Designing a minibinder against a Nitrospina transmembrane protein

The chemical problem posed by this site, on a transmembrane protein from Nitrospina, is that greasy and charged side chains lie close together. A binder has to cover leucines, isoleucines and aromatic rings while accommodating lysines, arginines and glutamates, which are costly to take out of water without a partner.

Target sequence: MLRHGLFKLFICSLLAVWPVFLHKTPNAYSEEAVPREYLLKTSIILKFFEFIQWPEEKMIHNSEPQFVLCVVGSNPFGSLFDLAQKEGVFRNKLIVKIFSSGSHLDSCHMVYIGKSEDNNLEEMLHRTKGMPILFIGDTPGFSRRGVGINFVILNNKIRFKINRSAVEDRNIKISSELLNLAILVDE

Starting design, a helical minibinder of 90 residues: MVKELFREFLERNYSIFEHMFLFMINLKQFGIPFDPDDLKLLFMLQLYSRLRKFAKKHGLNEEEVRELYKLLDEMFDKEFEEFEEYEKNR

The two are predicted to dock like this:
């Protein structure tokens, strides 16, 4: 039988996005409503950092890990990543960079590729070939085109595909636990 | 056998399951729409994160780690099915 009195601890411990949702601030830069889908994707992406290993030369100079998340092109997340860090849901230091184009990505650990970059995808992947950058998207077909992790909607449920060779070719390791939850792309 | 370690993990983290199901119950009570299967994915990632830290702290080898994750998957799927059945019959 579940204890009713644990609700407060429950909020703090479960999801990166749910504290953001419950705290709704008037100056949260939400001139447009962020769909529930992207609240969930924000939480999932922040968890990916715990299951992925970058090369040591990509790591932070001080004793505390520092991760750089870059968003290129259309940004369906709005300020959700900044808000999640501000609320303390992501415990490592997270730097969020917003780019209109795919230049200057060498500092990024992860790059979310917006739908607007569909025509620029292959150039961006070629220009960054061999750099230890994990590319993430949610545009149909991106995983077969070399994006490491691509969200999909299957039967109205959020799932993600992993292109193992695309990730491993960039000297990034994905834990077996994350692979177990994914739809694996053979290509 | 890693079953004793899994029991210790559950005892140290049993509140996570309680928190997950209370959260889903409260969302339903307040009329907030959610798809339970989307939350299942987030809950599994959270549990995997905690089990990974537990395994590292205990210095477990790859085979022991794989068995712990298998036990976690089996138990969580069972608990989640029971929760969904409970919610259907409320």
């Amino acid at each position: 039988m579940l204890r009713h009195g644990l609700f407060k601890l429950f909020i703090c411990s479960l999801l990166a996005v749910w504290p953001v949702f419950l705290h709704k601030t008037p100056n949260a830069y939400s001139e447009e409503a962020v769909p529930r889908e992207y609240l969930l994707k924000t939480s999932i992406i922040l968890k990916f950092f715990e299951f992925i290993q970058w090369p040591e030369e990509k790591m932070i100079h001080n004793s505390e890990p520092q991760f750089v998340l870059c968003v290129v092109g259309s940004n369906p997340f709005g300020s959700l990543f900044d808000l999640a860090q501000k609320e303390g849901v992501f415990r490592n230091k997270l730097i969020v960079k917003i780019f209109s184009s795919g230049s200057h990505l060498d500092s990024c650990h992860m790059v979310y590729i917006g739908k607007s970059e569909d025509n620029n995808l292959e150039e961006m992947l070629h220009r960054t070939k061999g750099m230890p950058i994990l590319f993430i998207g949610d545009t149909p077909g991106f995983s077969r085109r070399g994006v490491g992790i691509n969200f999909v909607i299957l039967n109205n449920k959020i799932r993600f595909k992993i292109n193992r060779s695309a990730v491993e070719d960039r000297n990034i390791k994905i834990s077996s636990e994350l692979l177990n939850l994914a739809i694996l792309v053979d290509e | 056998m890693v079953k004793e370690l899994f029991r210790e993990f559950l005892e140290r983290n049993y509140s996570i399951f309680e928190h997950m199901f209370l959260f889903m119950i409260n969302l339903k009570q307040f009329g907030i729409p959610f798809d339970p299967d989307d939350l299942k994915l987030l809950f599994m990632l959270q549990l995997y994160s905690r089990l990974r830290k537990f395994a590292k702290k205990h210095g477990l080898n790859e085979e022991e780690v794989r068995e712990l994750y298998k036990l976690l998957d089996e138990m969580f799927d069972k608990e989640f099915e029971e929760f969904e059945e409970y919610e259907k019959n409320r």

Every structure and every effect on binding here is a computed guess, presumably a reasonable one, and none was measured. Each round was built on and compared with the current lead, meaning the best design up to that point, and all substitutions were in the binder.

Round 1 combined I25K in helix 1 with Y69F in helix 3. Ile25 had no lasting contact with the target, while Tyr69 lay against target Glu177 and hydrogen-bonded to it. The pair was predicted to boost affinity and became the current lead. Phe69 still rested on Glu177, Lys25 made no steady contact, and in a shifted pose binder Arg52 also packed against Glu177. The tyrosine hydroxyl was apparently dispensable, though neither substitution can be credited alone.

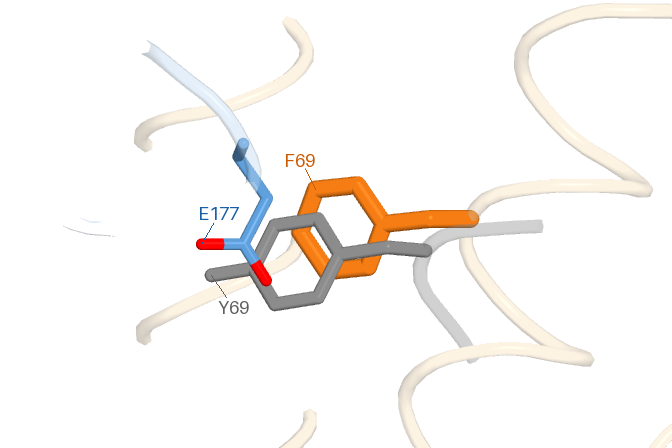
Y69F beside target Glu177, with the old side chain in gray, the new one in orange and target residues in blue. Only one of the repeated predictions is pictured each time, with dashes for its possible hydrogen bonds; the text goes by what most predictions agree on, which may be fewer bonds.

Round 2 tried L27S in helix 1 and P33L in the following loop. Leu27 leaned on target Trp18, and Pro33 grazed target Arg36. Carrying both, the binder was expected to attach about as firmly, so the current lead stayed. Ser27 lost the tryptophan contact, while the backbone of Leu33 hydrogen-bonded to Arg36. The gain and the loss may have offset each other.

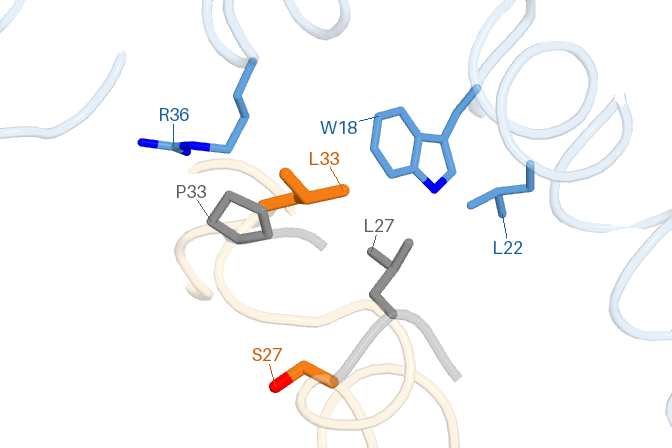
P33L and L27S with target Trp18, Leu22 and Arg36.

Round 3 made D38L and Y48H, both in helix 2. Asp38 formed a salt bridge with target Arg36 and touched Leu40, while Tyr48 lay against target Phe51, Glu177 and Leu181. The prediction classed this mutant as strongly affinity-reducing, and it was dropped. It could not be placed reliably on the target, so its contacts are unknown. Removing a charge pair while shrinking an aromatic contact plausibly weakened two parts of the helix at once.

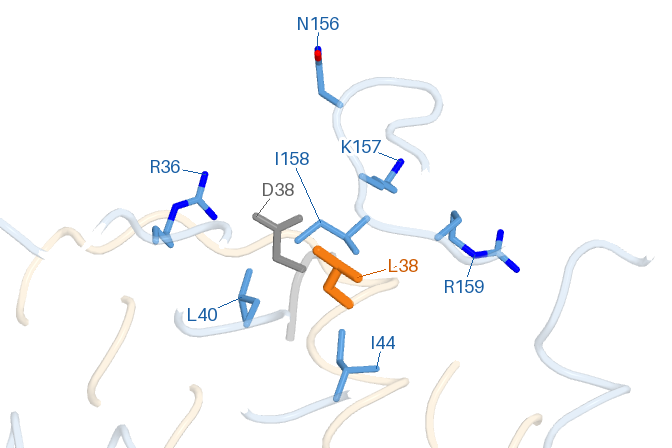
D38L laid onto the earlier design's pose, near target Arg36, Leu40 and Ile158.

Round 4 paired D38N with S49A in helix 2. Asp38 had its bridge to target Arg36, and Ser49 hydrogen-bonded to target Glu50 and touched Phe51. These substitutions left predicted affinity about the same and were not kept. Asn38 lost the bridge but met target Leu40, Lys157 and Ile158, bonding to the Ile158 backbone, and Ala49 stayed on Phe51. An amide of aspartate's size seemed able to trade one polar contact for another.

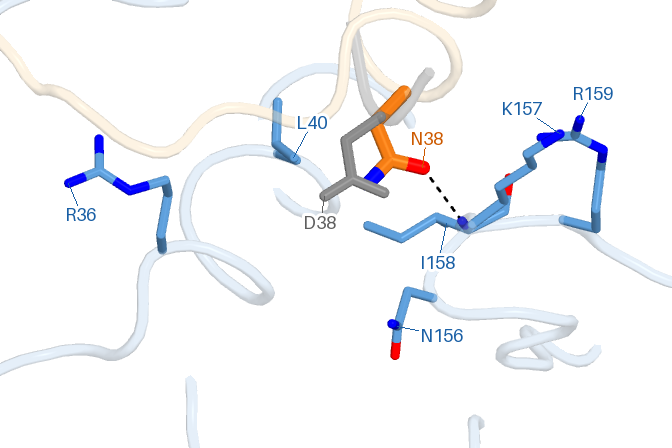
D38N among target Arg36, Leu40, Lys157 and Ile158.

Round 5 brought Y14G, D38Y and D73K, one in each helix. Of the old residues, only Asp38 steadily engaged the target, at Arg36 and Leu40. With all three, the binder was modelled as attaching far less firmly, and the variant was discarded. No trustworthy pose emerged. Tyrosine may be too bulky at position 38, but glycine could also have destabilized helix 1.

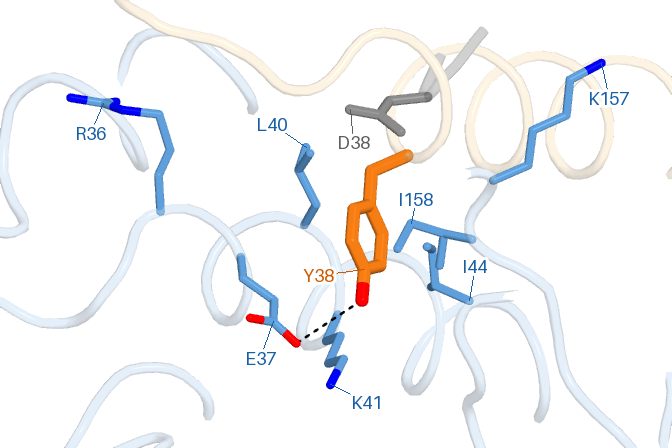
D38Y with target Arg36, Glu37, Leu40 and Lys41.

Round 6 combined D38E, Y48N and the reversion F69Y. Asp38 met target Arg36 and Leu40, Tyr48 covered target Phe51, Glu177 and Leu181, and Phe69 touched that same glutamate. The mutant was computed to be strongly affinity-reducing and was set aside. Again there was no dependable pose. Glutamate keeps the charge but adds length, and asparagine cannot supply a ring's broad surface, so either could have been responsible.

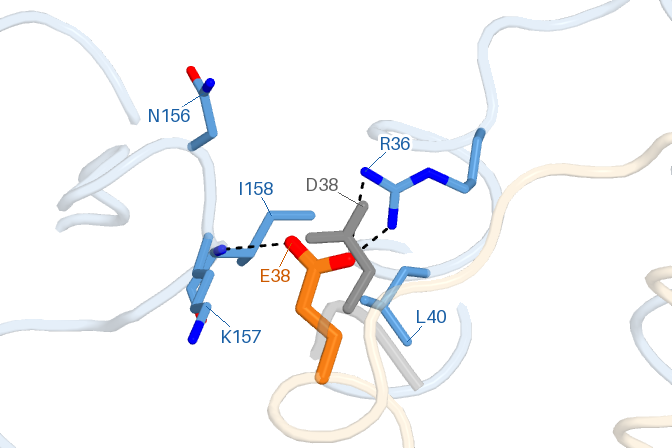
D38E near target Arg36, Leu40 and Ile158.

Round 7 made M1S and K3E at the amino terminus, where neither old residue held the target, and Q46E in helix 2. Gln46 touched target Ser13 and Leu14 and hydrogen-bonded to Lys47. The set raised predicted affinity and was carried forward. Glu46 kept the Leu14 contact and formed a salt bridge with Lys47 as the pose shifted. Giving that lysine a countercharge is the likeliest explanation, although Q46E was not tested alone.

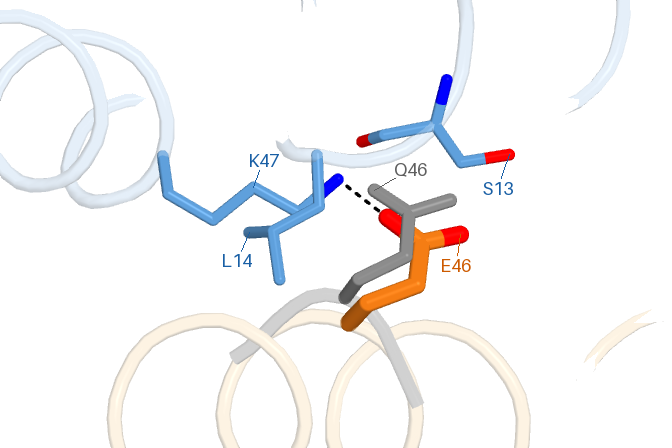
Q46E with target Ser13, Leu14 and Lys47.

Round 8 tried I16L in helix 1 and M44Q in helix 2. Ile16 only brushed target Phe10, and Met44 rested on target Leu181. Carrying these, the binder was expected to hold more firmly, and it became the current lead. Leu16 settled against Phe10 and binder His19 and Phe30 reached target Phe7, while Gln44 hardly met Leu181. Leucine suits a helix better than isoleucine does, and may have helped seat helix 1 on these rings.

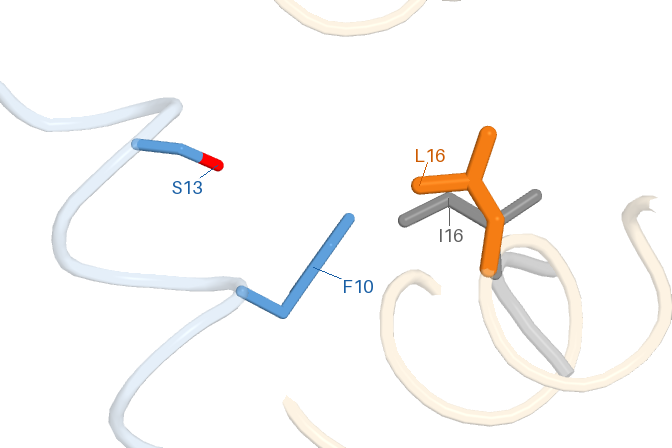
I16L beside target Phe10 and Ser13.

Round 9 combined L10M in helix 1 with L39E in helix 2. Leu10 had no steady partner, and Leu39 packed against target Leu15. This mutant was classed as affinity-reducing in the prediction and was not kept. Glu39 bridged to target Arg36, but the pose moved and helix 1 lost contacts with target Phe7 and Phe10. In this setting the new charge pair apparently did not repay the lost hydrophobic packing.

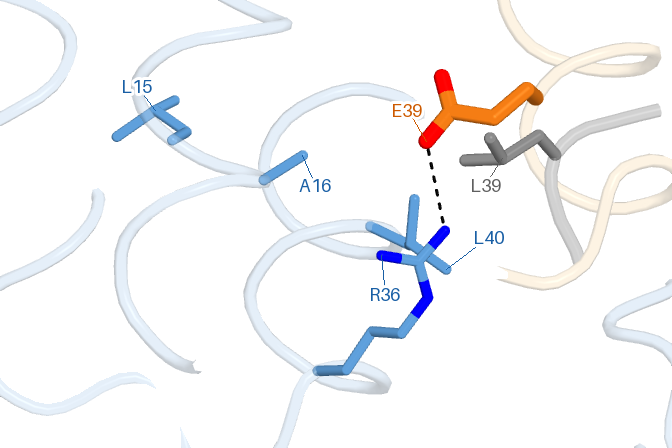
L39E with target Leu15, Ala16, Arg36 and Leu40.

Round 10 made Q44T and S49A in helix 2. Gln44 skimmed target Leu181, while Ser49 bonded to target Glu50 and touched Phe51. The substitutions improved modelled affinity, and both were retained. Thr44 packed against Leu181, Ala49 lay on Glu50 and Phe51, and binder Asp38 regained a hydrogen bond to the target's Ile158 backbone. Compact side chains may have let helix 2 sit more snugly. S49A had also appeared in a neutral pair, so its own share is uncertain.

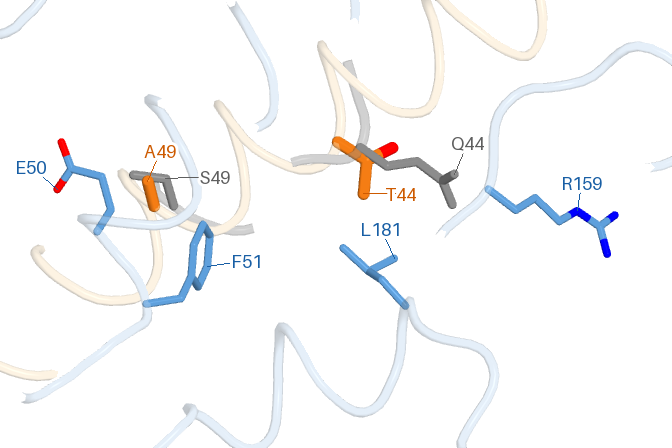
S49A and Q44T with target Glu50, Phe51 and Leu181.

Round 11 tried L45A and Y48I in helix 2. Leu45 nestled among target Ile44, Lys47, Phe51 and Leu181, and Tyr48 covered target Phe51, Glu177 and Leu181. So altered, the binder was predicted to attach far less firmly, and the current lead stood. No reliable placement was found. Trimming both neighbours probably hollowed out the hydrophobic centre of the interface.

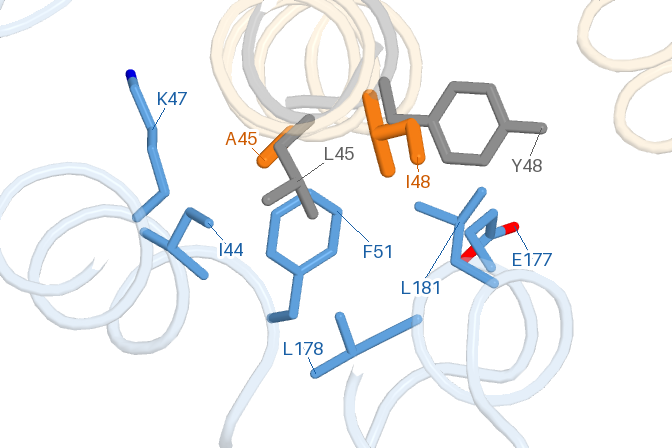
L45A and Y48I laid onto the earlier design's pose, with target Ile44, Lys47, Phe51, Glu177 and Leu181.

Round 12 paired D35N, in the loop before helix 2, with L42V within that helix. Asp35 made glancing contact with target Asn156 and Lys157, and Leu42 sat on target Ser43 and Ile44. The mutant was computed to be affinity-enhancing and became the current lead. Asn35 hydrogen-bonded to the Asn156 backbone, while Val42 touched target Leu14 and Ile44. Unlike aspartate, asparagine can donate a side-chain hydrogen bond, which may account for part of the gain.

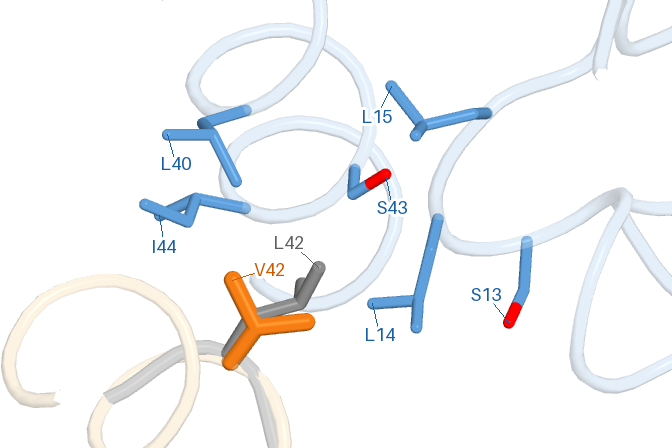
L42V among target Leu14, Leu40, Ser43 and Ile44.

Round 13 combined M20F in helix 1 with L39E. Met20 had no lasting contact, and by now Leu39 only grazed target Leu40. The pair boosted predicted affinity and was kept. Glu39 bridged to target Arg36, Phe20 brushed target Leu14, and binder Val42 exchanged Leu14 for Leu40. In contrast to round 9, Leu39 had little packing to give up and the pose held, which may explain the difference, though the accompanying substitution differed too.

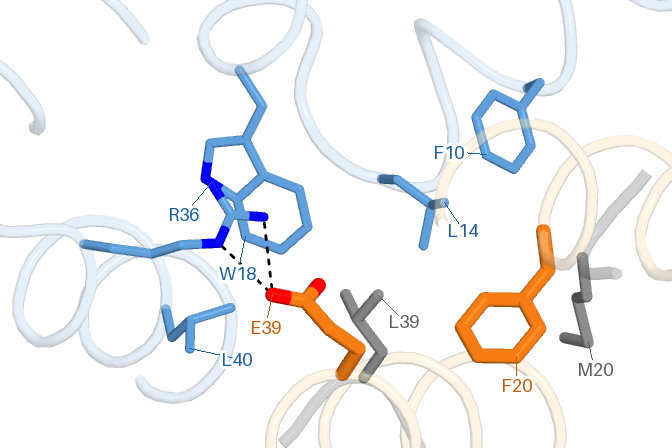
L39E and M20F with target Leu14, Arg36 and Leu40.

Round 14 made H19W and F20T in helix 1. His19 lay against target Phe7 and Phe10 and hydrogen-bonded to the Phe7 backbone, while Phe20 lightly touched target Leu14. Carrying both, the binder was expected to hold far less firmly, and they were rejected. The pose was too uncertain to read. Tryptophan may not fit where histidine both packed and bonded, and threonine could have weakened the helix.

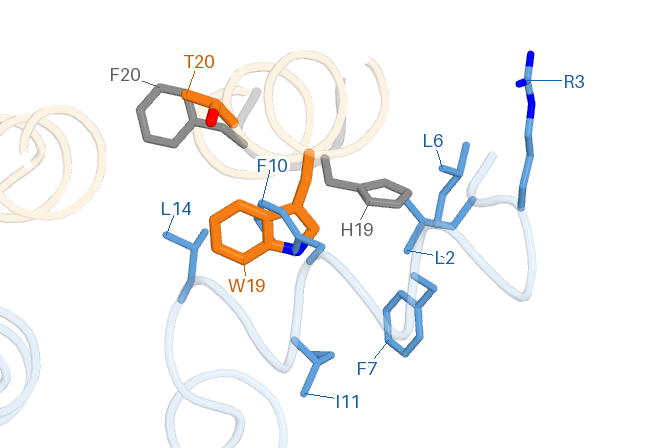
H19W and F20T laid onto the earlier design's pose, near target Phe7, Phe10 and Leu14.

Round 15 tried F30K in helix 1 and the reversion E39L. Phe30 no longer had a steady contact, and Glu39 was paired with target Arg36. The prediction classed this mutant as affinity-neutral, leaving the current lead in place. Leu39 found target Trp18, Lys30 just reached target Leu22, and binder Phe20 gained target Phe10. Hydrophobic packing seemingly made up for the missing salt bridge.

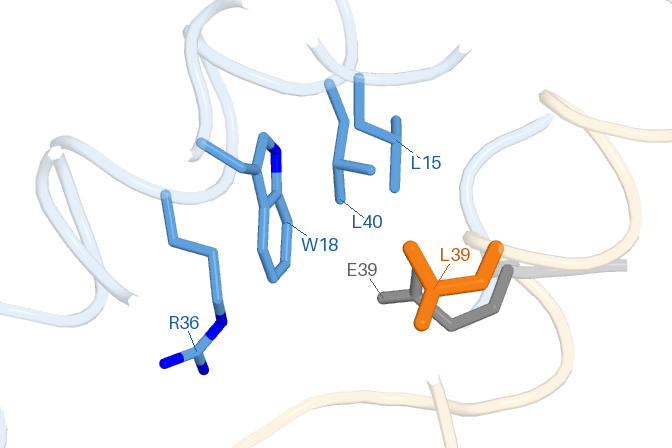
E39L with target Leu15, Trp18, Arg36 and Leu40.

Round 16 combined F34E in the loop with L41N in helix 2. Phe34 skimmed target Arg36, and Leu41 rested on target Phe160. The substitutions severely compromised predicted affinity and were dropped. There was no credible pose to inspect, but a polar amide would be a poor partner for that phenyl ring, and losing the loop's aromatic side chain may have added to the cost.

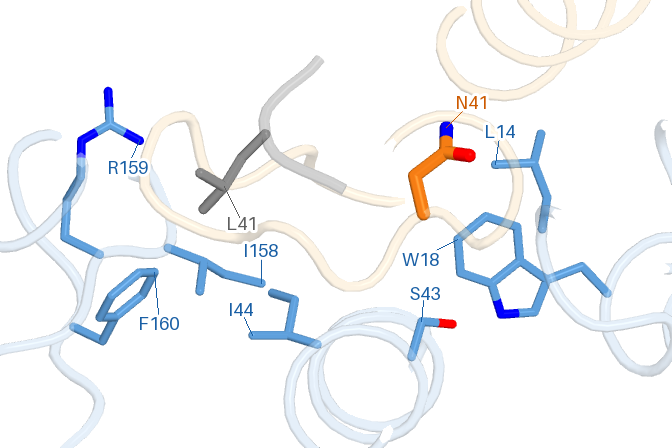
L41N laid onto the earlier design's pose, with target Ile44, Ile158 and Phe160.

Round 17 made E39D and L41V in helix 2, where Glu39 bridged to target Arg36 and Leu41 packed against target Phe160. With these, the binder was modelled as attaching far less firmly, and the current lead was retained. Asp39 kept the bridge, but Val41 only grazed target Ile44, Ile158 and Phe160. The pose shifted, parting binder Phe23 from target Trp18 and binder Ala49 from target Glu50. Since the charge pair survived, valine's shorter reach is the likelier cause.

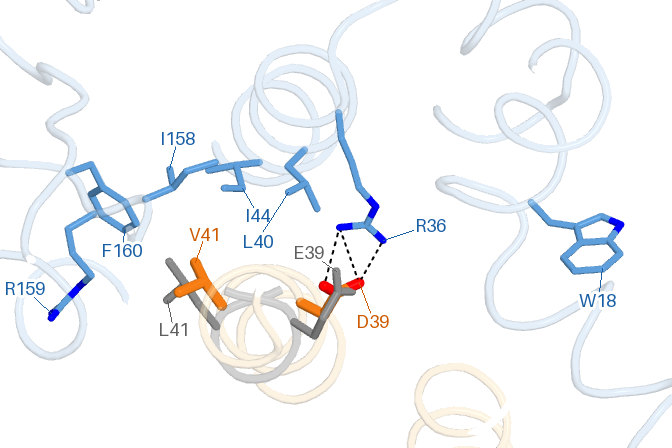
L41V and E39D with target Arg36, Ile44, Ile158 and Phe160.

The best design overall was the one from round 13, which had a confidently modelled interface and was predicted to bind far better than the start. It carried M1S, K3E, I16L, M20F, I25K, D35N, L39E, L42V, M44T, Q46E, S49A and Y69F.

Final sequence: SVEELFREFLERNYSLFEHFFLFMKNLKQFGIPFNPDDEKLVFTLELYARLRKFAKKHGLNEEEVRELFKLLDEMFDKEFEEFEEYEKNR

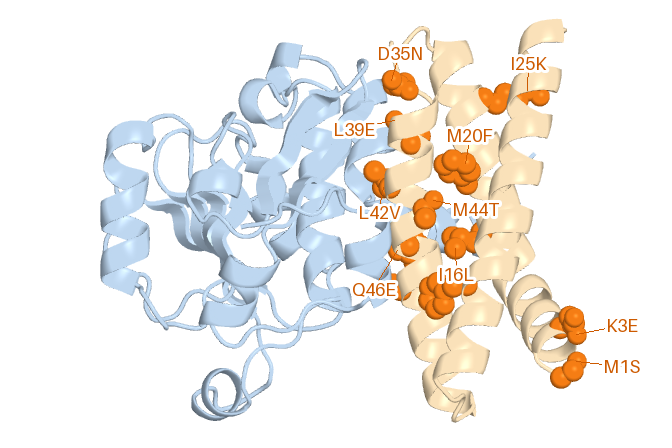
The whole final complex, with the target in pale blue, the binder in pale orange and side chains that differ from the start as orange spheres.

For this target, the predictions favored an interface carried mainly by binder helix 2. Its hydrophobic centre was Leu41 on target Phe160, with Leu45 and aromatic Tyr48 over target Phe51 and Leu181, flanked by compact Val42, Thr44 and Ala49. Around that centre they favored matched charges, with binder Asp37, Glu46 and Arg52 facing target Lys157, Lys47 and Glu177 respectively. Short polar side chains suited the target's exposed backbone: asparagine at binder position 35, and aspartate or asparagine at 38. Position 39 took glutamate or leucine depending on its surroundings, while binder Leu16 and His19 went with favorable placement of helix 1 near target Phe7 and Phe10.

The changes to avoid, as far as the predictions go, were shortening or adding polarity at binder positions 41, 45 and 48, putting a longer or greasier residue at 38, and enlarging His19. Each of those warnings came from substitutions made in combination, so the blame on any one position remains an inference.